The target was a MoaD family protein from Thermoprotei.

Target sequence: MNIKVRYYALFRELVRRSEEVLSLRDDTSLKELLNELARKYPKLGSFIDSGAYIVLRNSHPISDADLKTALKEGDVVDLMPPSSGGSIEVRLLRKDDNVSLDELIREVKTVNGIETSGAVAIYVGFVKGVVNGVKVRELVYESNEEFTLRALNRILQEVVAKNDRIKAVKVLHRVGSYRQGDEVFYVIVAGVSRRDVIPALTEIVERVKHETGIWKLEIRDDGSYWVLGDGVRVRSEGSNTS

Starting binder: NITIDEIIREMMRLLGVLDEIGANEEEVEEAIEEIRRLLEQYQRQNGEEVKEATDFLLEQFTRNAYYILELVQ

A model of the two together, with the target as the first chain:
């Protein structure tokens, strides 16, 4: 049997298409279809597995109890993320921008819907002084700022859309040049419990390092190195001038 | 000889350009192919010892460039 699936908003981006036709076994249920899509598209799968989606069958909303209903030839399934209720803030900071953790914590405790929440998780990244036994003199962060702000915002939108128990997220990242002990990267996550905020914090920290086009140059006593992640470094050769 | 610094700066430049023009899929894929060529040149100049870094850079650029398509929406 042939089923058309249409993807909306974030889900369209995660699967890189607006629709597709799937050839399925004749007694396939909507739940079995969703499981198949979760296997086919791992990023979409995170939303399916957590129940963070809205599904329509032939333009009619489908409840969780109705997911076991068998599909019919020519059915159209619409799949979209739920409305985000979470507060999102992203900022790129210069050296002269001040950060108060007390203020950031206070701000997330004032967002709409916070009354059911009891947890805030915070990550602060700061400049290391020594790497592999070598003194680090300076750390330089560079990016295309407009792209980076959009990528940061998308990461946070995906996190809050996936879990409505996340009520506020903030990411602040410095650009420019910094020295040992300078704080450069802040992630704040507020939500219902530790079971919500700690995994979200981990996901955000990892994705910011890889998906946002922020490049890190370590200026060490033994040379300069681009830090690519996972311990991978490549030596900077400096300015290419004749 | 091309340097890794030049390639990384070109990656930043291309991401900025793709974002500014609201690039379509063809334009994104052209940018990825340009970076692939530069990384292959760098690998040929420097041998297999840089393959891990060049593979990592290509994967990261590809991921970042495809997010341009999503960000335009």
């Amino acid at each position: 049997m042939n089923i058309k699936v249409r993807y909306y908003a974030l889900f369209r981006e995660l699967v890189r298409r607006s629709e597709e036709v799937l050839s399925l076994r004749d007694d396939t249920s909507l739940k079995e279809l969703l499981n198949e899509l979760a296997r086919k598209y791992p990023k979409l799968g995170s939303f399916i597995d957590s129940g963070a989606y809205i599904v329509l069958r032939n333009s009619h909303p489908i409840s969780d109890a109705d997911l076991k209903t068998a599909l019919k030839e020519g059915d159209v399934v619409d799949l979209m993320p739920p409305s985000s209720g979470g507060s999102i803030e992203v900022r790129l900071l210069r050296k002269d921008d001040n950060v108060s953790l007390d203020e950031l914590i206070r701000e997330v405790k004032t967002v709409n819907g916070i009354e059911t929440s009891g947890a805030v998780a915070i990550y602060v990244g700061f400049v290391k002084g020594v790497v592999n036994g070598v003194k680090v003199r300076e750390l330089v962060y560079e990016s295309n700022e407009e792209f980076t702000l959009r990528a940061l915002n998308r990461i946070l939108q995906e996190v809050v859309a996936k879990n409505d128990r996340i009520k506020a997220v903030k990411v602040l990242h410095r650009v420019g040049s910094y020295r040992q002990g300078d704080e450069v990267f802040y992630v704040i996550v507020a939500g219902v419990s530790r079971r919500d905020v700690i995994p979200a914090l981990t996901e955000i920290v990892e994705r910011v390092k890889h998906e946002t086009g922020i490049w890190k140059l370590e200026i060490r006593d033994d040379g300069s190195y681009w830090v690519l992640g996972d311990g991978v470094r490549v030596r900077s050769e400096g300015s290419n001038t004749s | 000889n091309i340097t890794i610094d030049e390639i990384i700066r070109e990656m930043m430049r291309l991401l900025g350009v793709l974002d500014e023009i609201g690039a379509n899929e063809e334009e994104v894929e052209e940018a990825i192919e340009e970076i692939r060529r530069l990384l292959e040149q760098y690998q040929r100049q420097n041998g297999e010892e840089v393959k891990e870094a060049t593979d990592f850079l290509l994967e990261q650029f590809t991921r970042n460039a495809y997010y341009i398509l999503e960000l335009v929406q």

No binding was measured; all structures and outcomes here are computed predictions.

## Design 1: Glu52→Arg + Asn64→Arg

On binder helix 3, Glu52 rested against target Val232, and Asn64 against target Phe147 and Glu211. Incorporating both arginines was predicted to reduce affinity, so the starting binder remained the baseline, the best design so far. Arg52 only grazed Val232, while Arg64 traded its packing for a hydrogen bond to the backbone of target His210. Lost packing at either position could have been responsible.

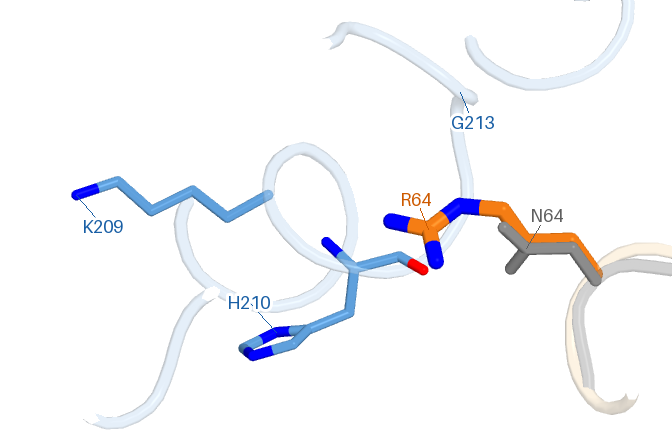
Asn64→Arg near target Lys209, His210 and Gly213, with the old side chain gray, the new one orange and target residues blue. These views use one predicted model apiece and draw its polar contacts as dashes; the discussion ignores those that don't recur across predictions.

## Design 2: Glu70→Lys

Glu70, late in binder helix 3, had no lasting target contact. Compared with the baseline, lysine produced equivalent predicted binding and was not kept. It hydrogen-bonded to target Arg154 through the backbone, and binder Gln60 met target Trp215, apparently to little effect.

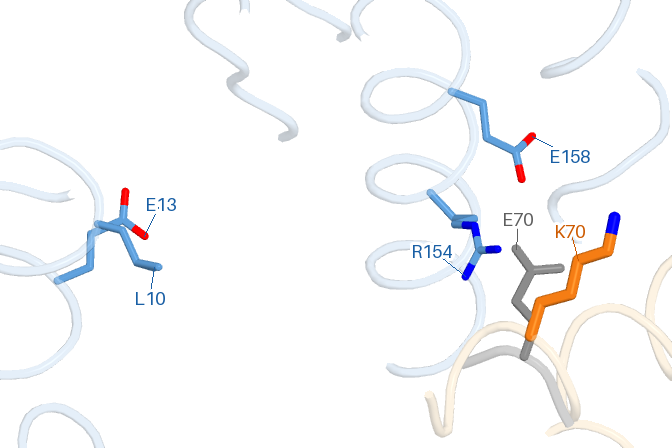
Glu70→Lys with target Leu10, Glu13, Arg154 and Glu158.

## Design 3: Glu70→Asp + Gln73→Glu

Neither Glu70 nor the binder's terminal Gln73 engaged the target consistently. The computed binding call for this pair was no change, and the baseline stood. Neither replacement found a steady partner, which probably explains the indifference.

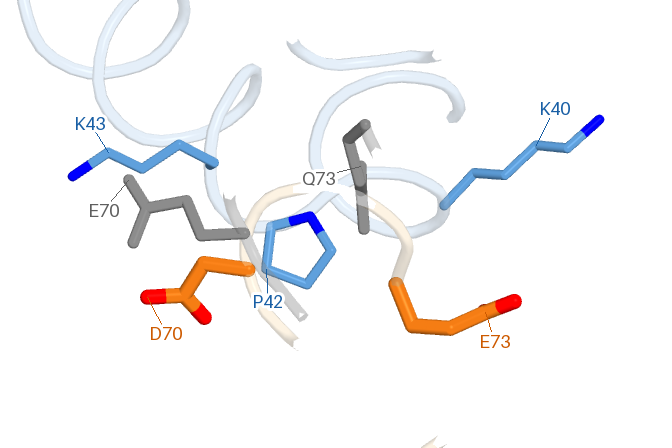
Glu70→Asp + Gln73→Glu with target Lys40, Pro42 and Lys43.

## Design 4: Tyr67→Ile

Tyr67 on binder helix 3 lay against target Arg154 and Glu211. Incorporating isoleucine was predicted to boost affinity, and this became the baseline. Ile67 kept both neighbors and also reached target Phe147. A compact, branched hydrocarbon probably fitted beside that ring better than the larger tyrosine had.

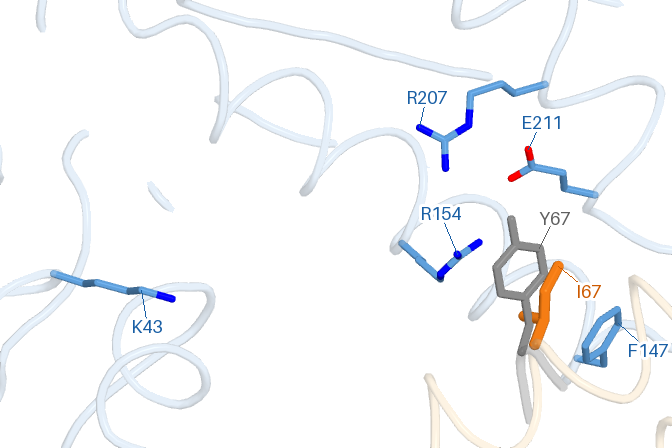
Tyr67→Ile with target Phe147, Arg154 and Glu211.

## Design 5: Phe56→Ser

Phe56 on binder helix 3 covered target Leu228, Gly229 and Val232. Serine gave modelled binding equivalent to the baseline's and was not adopted. Ser56 retained only Val232, but binder Leu57 reached target Val234 and binder Gln60 hydrogen-bonded to the Gly229 backbone, perhaps compensating for the missing ring.

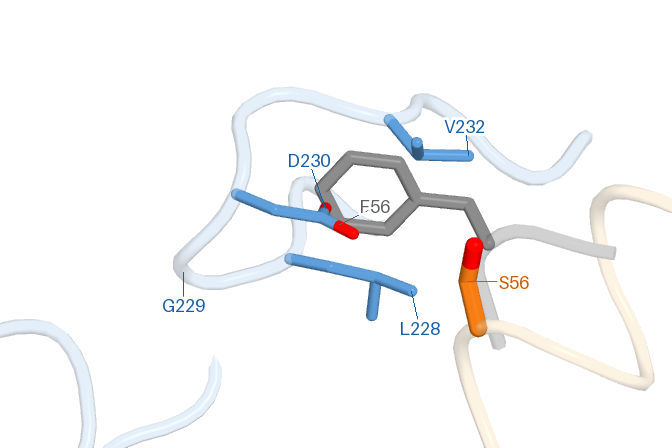
Phe56→Ser with target Leu228, Gly229, Asp230 and Val232.

## Design 6: Asp5→Leu

Asp5 on binder helix 1 hydrogen-bonded to target Trp226 and Ser236 and to the backbone of Glu237 and Gly238, despite Glu237's nearby negative charge. The predicted binding call for leucine was a large loss, so aspartate stayed.

Leu5 merely leaned on Trp226, and binder Phe56 lost target Gly229. A hydrocarbon side chain cannot accept hydrogen bonds, and losing that network likely cost far more than removing the charge repulsion returned.

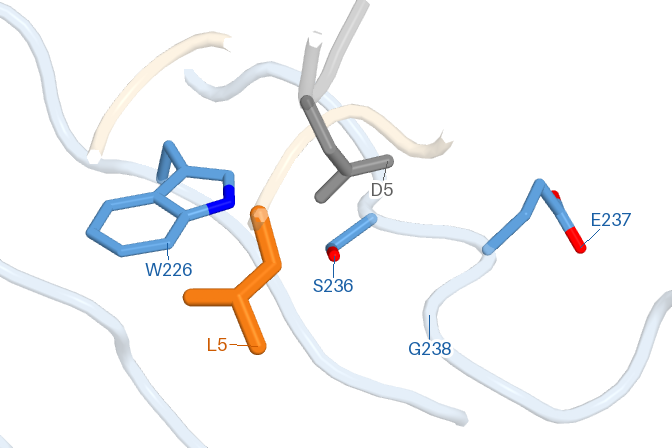
Asp5→Leu with target Trp226, Ser236, Glu237 and Gly238.

## Design 7: Glu70→Phe

In this baseline, binder Glu70 formed a salt bridge with target Arg154 while sitting near target Glu158. Incorporating phenylalanine was not expected to alter affinity, and it was set aside. Phe70 lay against Arg154 with a backbone hydrogen bond. Losing an attraction and a repulsion together may have balanced out.

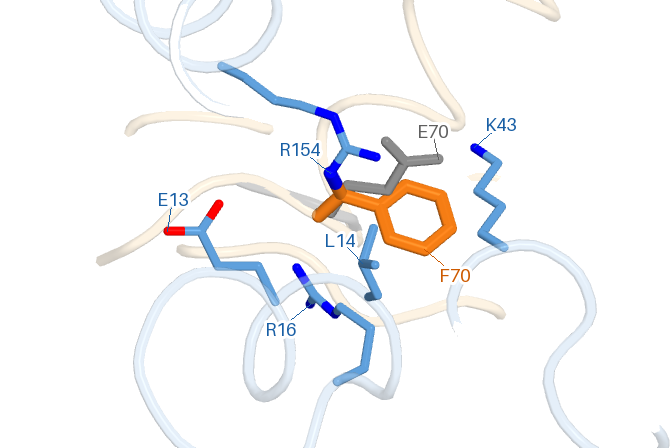
Glu70→Phe with target Glu13, Leu14, Arg16, Lys43 and Arg154.

## Design 8: Gly16→His

Gly16 on binder helix 1 just brushed target Asn144. Against the baseline, histidine produced looser predicted binding and was dropped. His16 pressed on Asn144, but binder Met12, Leu15 and Asp19 lost their packing with target Ser143, Phe147 and Arg150, respectively. The added bulk probably nudged this stretch of helix out of place.

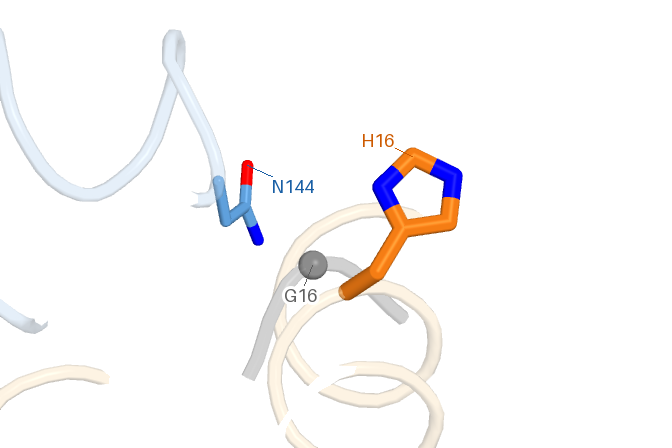
Gly16→His with target Asn144.

## Design 9: Leu71→Gln

Leu71 on binder helix 3 sat among target Phe147, Arg150 and Arg154. The computed binding call for glutamine was a loss, so leucine stayed. Gln71 held only Arg154; binder Ile67 also lost Phe147, and binder Glu70 lost its salt bridge. A polar amide seemed a poor substitute in this nonpolar cluster.

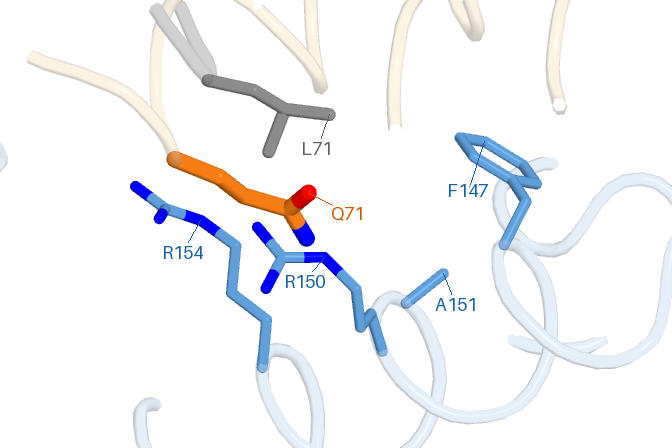
Leu71→Gln with target Phe147, Arg150, Ala151 and Arg154.

## Design 10: Arg63→Ala

Arg63 on binder helix 3 made only glancing contact with target His210 and Glu211. Incorporating alanine was predicted to leave affinity about the same, and the baseline stood. Ala63 had no steady partner, suggesting that the long side chain had contributed little.

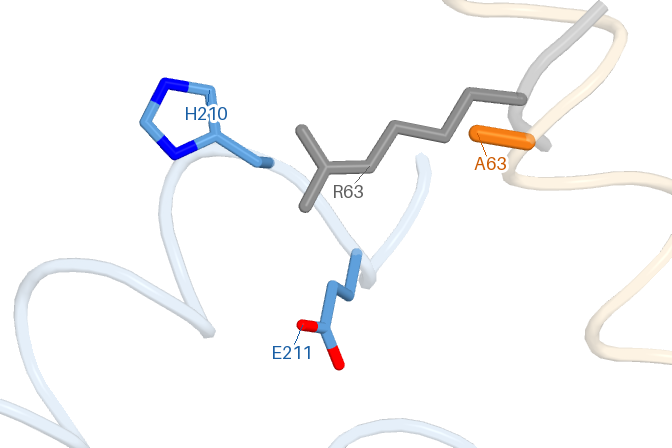
Arg63→Ala with target His210 and Glu211.

## Design 11: Asp19→Leu

Asp19 on binder helix 1 formed a salt bridge with target Arg150 but lay close to the negatively charged target Glu146. Compared with the baseline, leucine produced far tighter predicted binding, and it was carried forward alongside Ile67.

Leu19 settled against target Glu146 and Phe147, and binder Met12 gained a backbone hydrogen bond to target Asn144. Removing repulsion while covering an aromatic ring likely outweighed the salt bridge. Surface ion pairs often yield little, since water already stabilizes both charges.

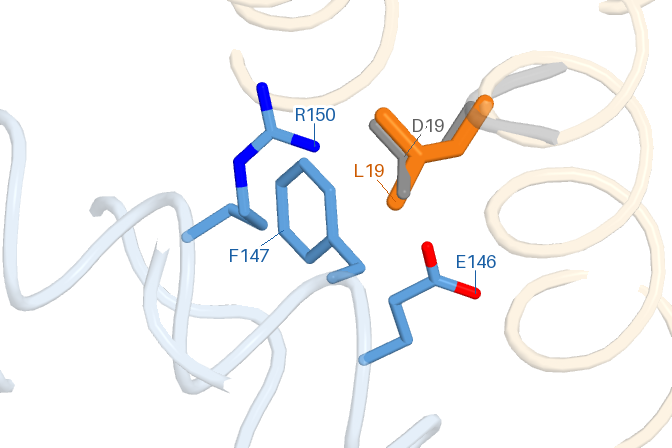
Asp19→Leu with target Glu146, Phe147 and Arg150.

## Design 12: Glu20→Lys

Glu20 on binder helix 1 formed salt bridges with target Lys31 and Lys68, and also sat near target Glu146. The modelled binding call for reversing its charge was no change, so glutamate stayed. Lys20 made no lasting contact. Those bridges may have been weak, or offset by repulsion from Glu146.

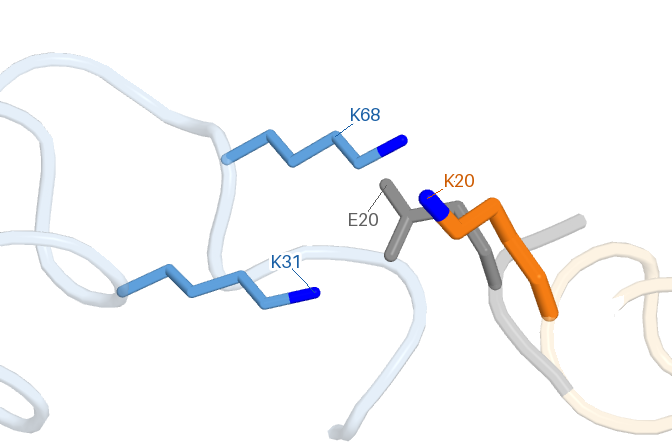
Glu20→Lys with target Lys31 and Lys68.

## Design 13: Asn64→Leu + Ile68→Ala

Asn64 and Ile68, a turn apart on binder helix 3, both touched target Phe147. Incorporating the two swaps was predicted to boost affinity, and both joined the baseline.

Leu64 nestled among target Phe147, Glu211, Thr212, Gly213 and Trp215, while Ala68 still reached Phe147. Trp215 gained contact with binder Leu15 and a hydrogen bond from binder Gln60, though it lost binder Leu57. Leucine plausibly filled this site better, with alanine making room, but neither swap was tested alone.

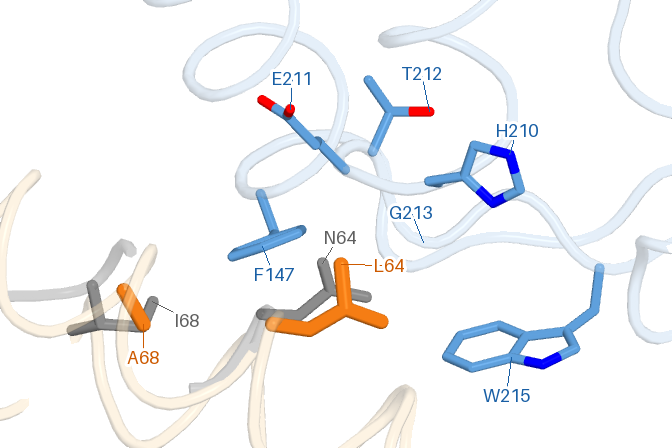
Asn64→Leu + Ile68→Ala with target Phe147, Glu211, Thr212, Gly213 and Trp215.

## Design 14: Arg9→Ser

Arg9 on binder helix 1 formed a salt bridge with target Glu142. Serine produced predicted binding on a par with the baseline and was not kept. Ser9 had no stable target contact, so this ion pair appeared dispensable.

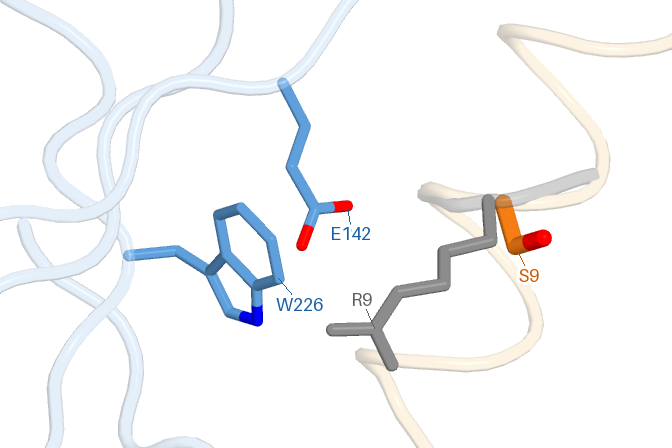
Arg9→Ser with target Glu142 and Trp226.

## Design 15: Phe56→Ala

Binder Phe56 now spanned target Leu228, Gly229, Asp230 and Val232. The computed binding call for alanine was no change, and the baseline stood. Ala56 only skimmed Leu228 and Val232. As with serine, the ring seemed to matter less than its footprint suggested.

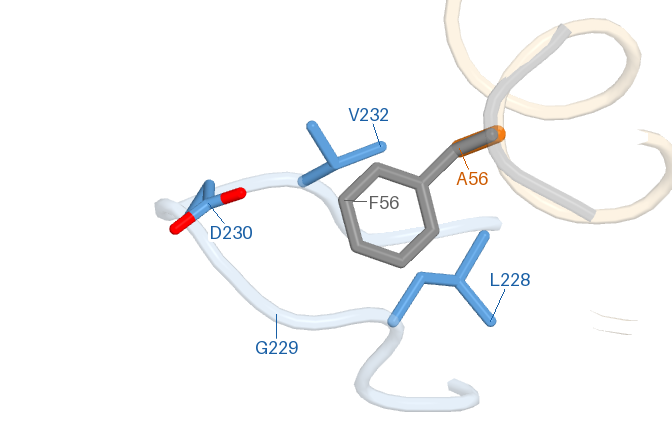
Phe56→Ala with target Leu228, Gly229, Asp230 and Val232.

## Design 16: Leu15→Phe + Tyr42→Ile

Leu15 on binder helix 1 bridged target Phe147 and Trp215, while Tyr42 on helix 2 grazed target Val234, Arg235 and Glu237. Incorporating both swaps was predicted to reduce affinity, and neither was kept.

Phe15 touched target Asn144 and Phe147 but not Trp215, and Ile42 had no steady partner. Trp215 regained binder Leu57 but lost binder Leu64 and the Gln60 hydrogen bond. The larger ring may have disturbed this cluster, although Ile42 could have contributed.

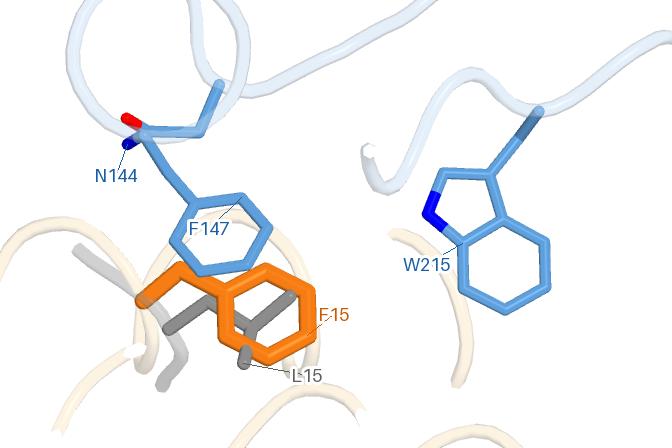
Leu15→Phe with target Asn144, Phe147 and Trp215.

## Design 17: Phe56→Ile

Binder Phe56 still lay across target Leu228, Gly229, Asp230 and Val232. Compared with the baseline, isoleucine produced equivalent modelled binding and was not adopted. Ile56 touched only Val232; the contacts did not explain why losing the rest was tolerated.

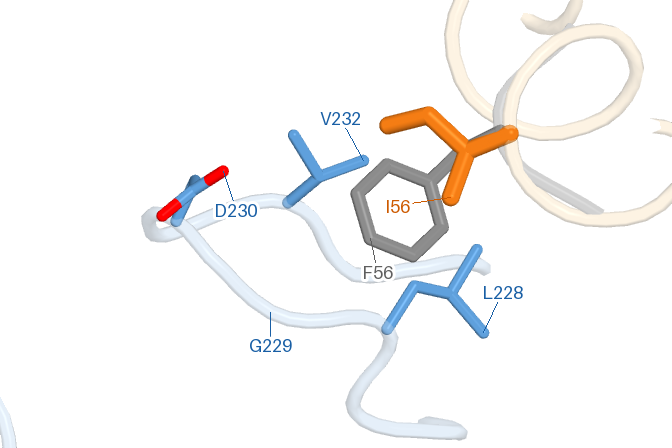
Phe56→Ile with target Leu228, Gly229, Asp230 and Val232.

## What the predictions favored

Design 13 ranked best overall, with predicted binding far better than the start's. It carried Asp19→Leu + Asn64→Leu + Tyr67→Ile + Ile68→Ala.

Final binder: NITIDEIIREMMRLLGVLLEIGANEEEVEEAIEEIRRLLEQYQRQNGEEVKEATDFLLEQFTRLAYIALELVQ

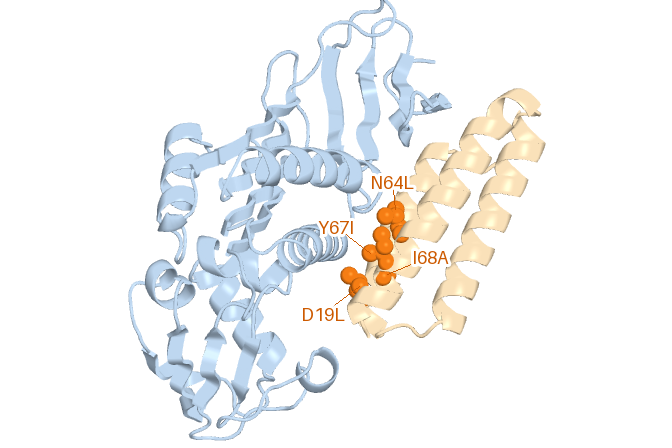
The final complex, with the target pale blue, the binder pale orange and side chains differing from the start as orange spheres.

The predictions favored aliphatic side chains around target Phe147 and Trp215: binder Leu19, Ile67 and Leu71, plus Leu64 paired with Ala68. Binder Ile8, Met11 and Met12 also lined Trp215 but were never varied. Near target Trp226 and Ser236, the preference was for a hydrogen-bond acceptor, supplied by binder Asp5.

Binder positions 9, 20, 56, 63, 70 and 73 tolerated the swaps tried, even where salt bridges disappeared. The changes to avoid were a hydrocarbon at position 5, bulk at 16, a negative charge at 19 and a polar residue at 71. Arginines at 52 and 64, and Phe15 with Ile42, were also disfavored, though tested only as pairs.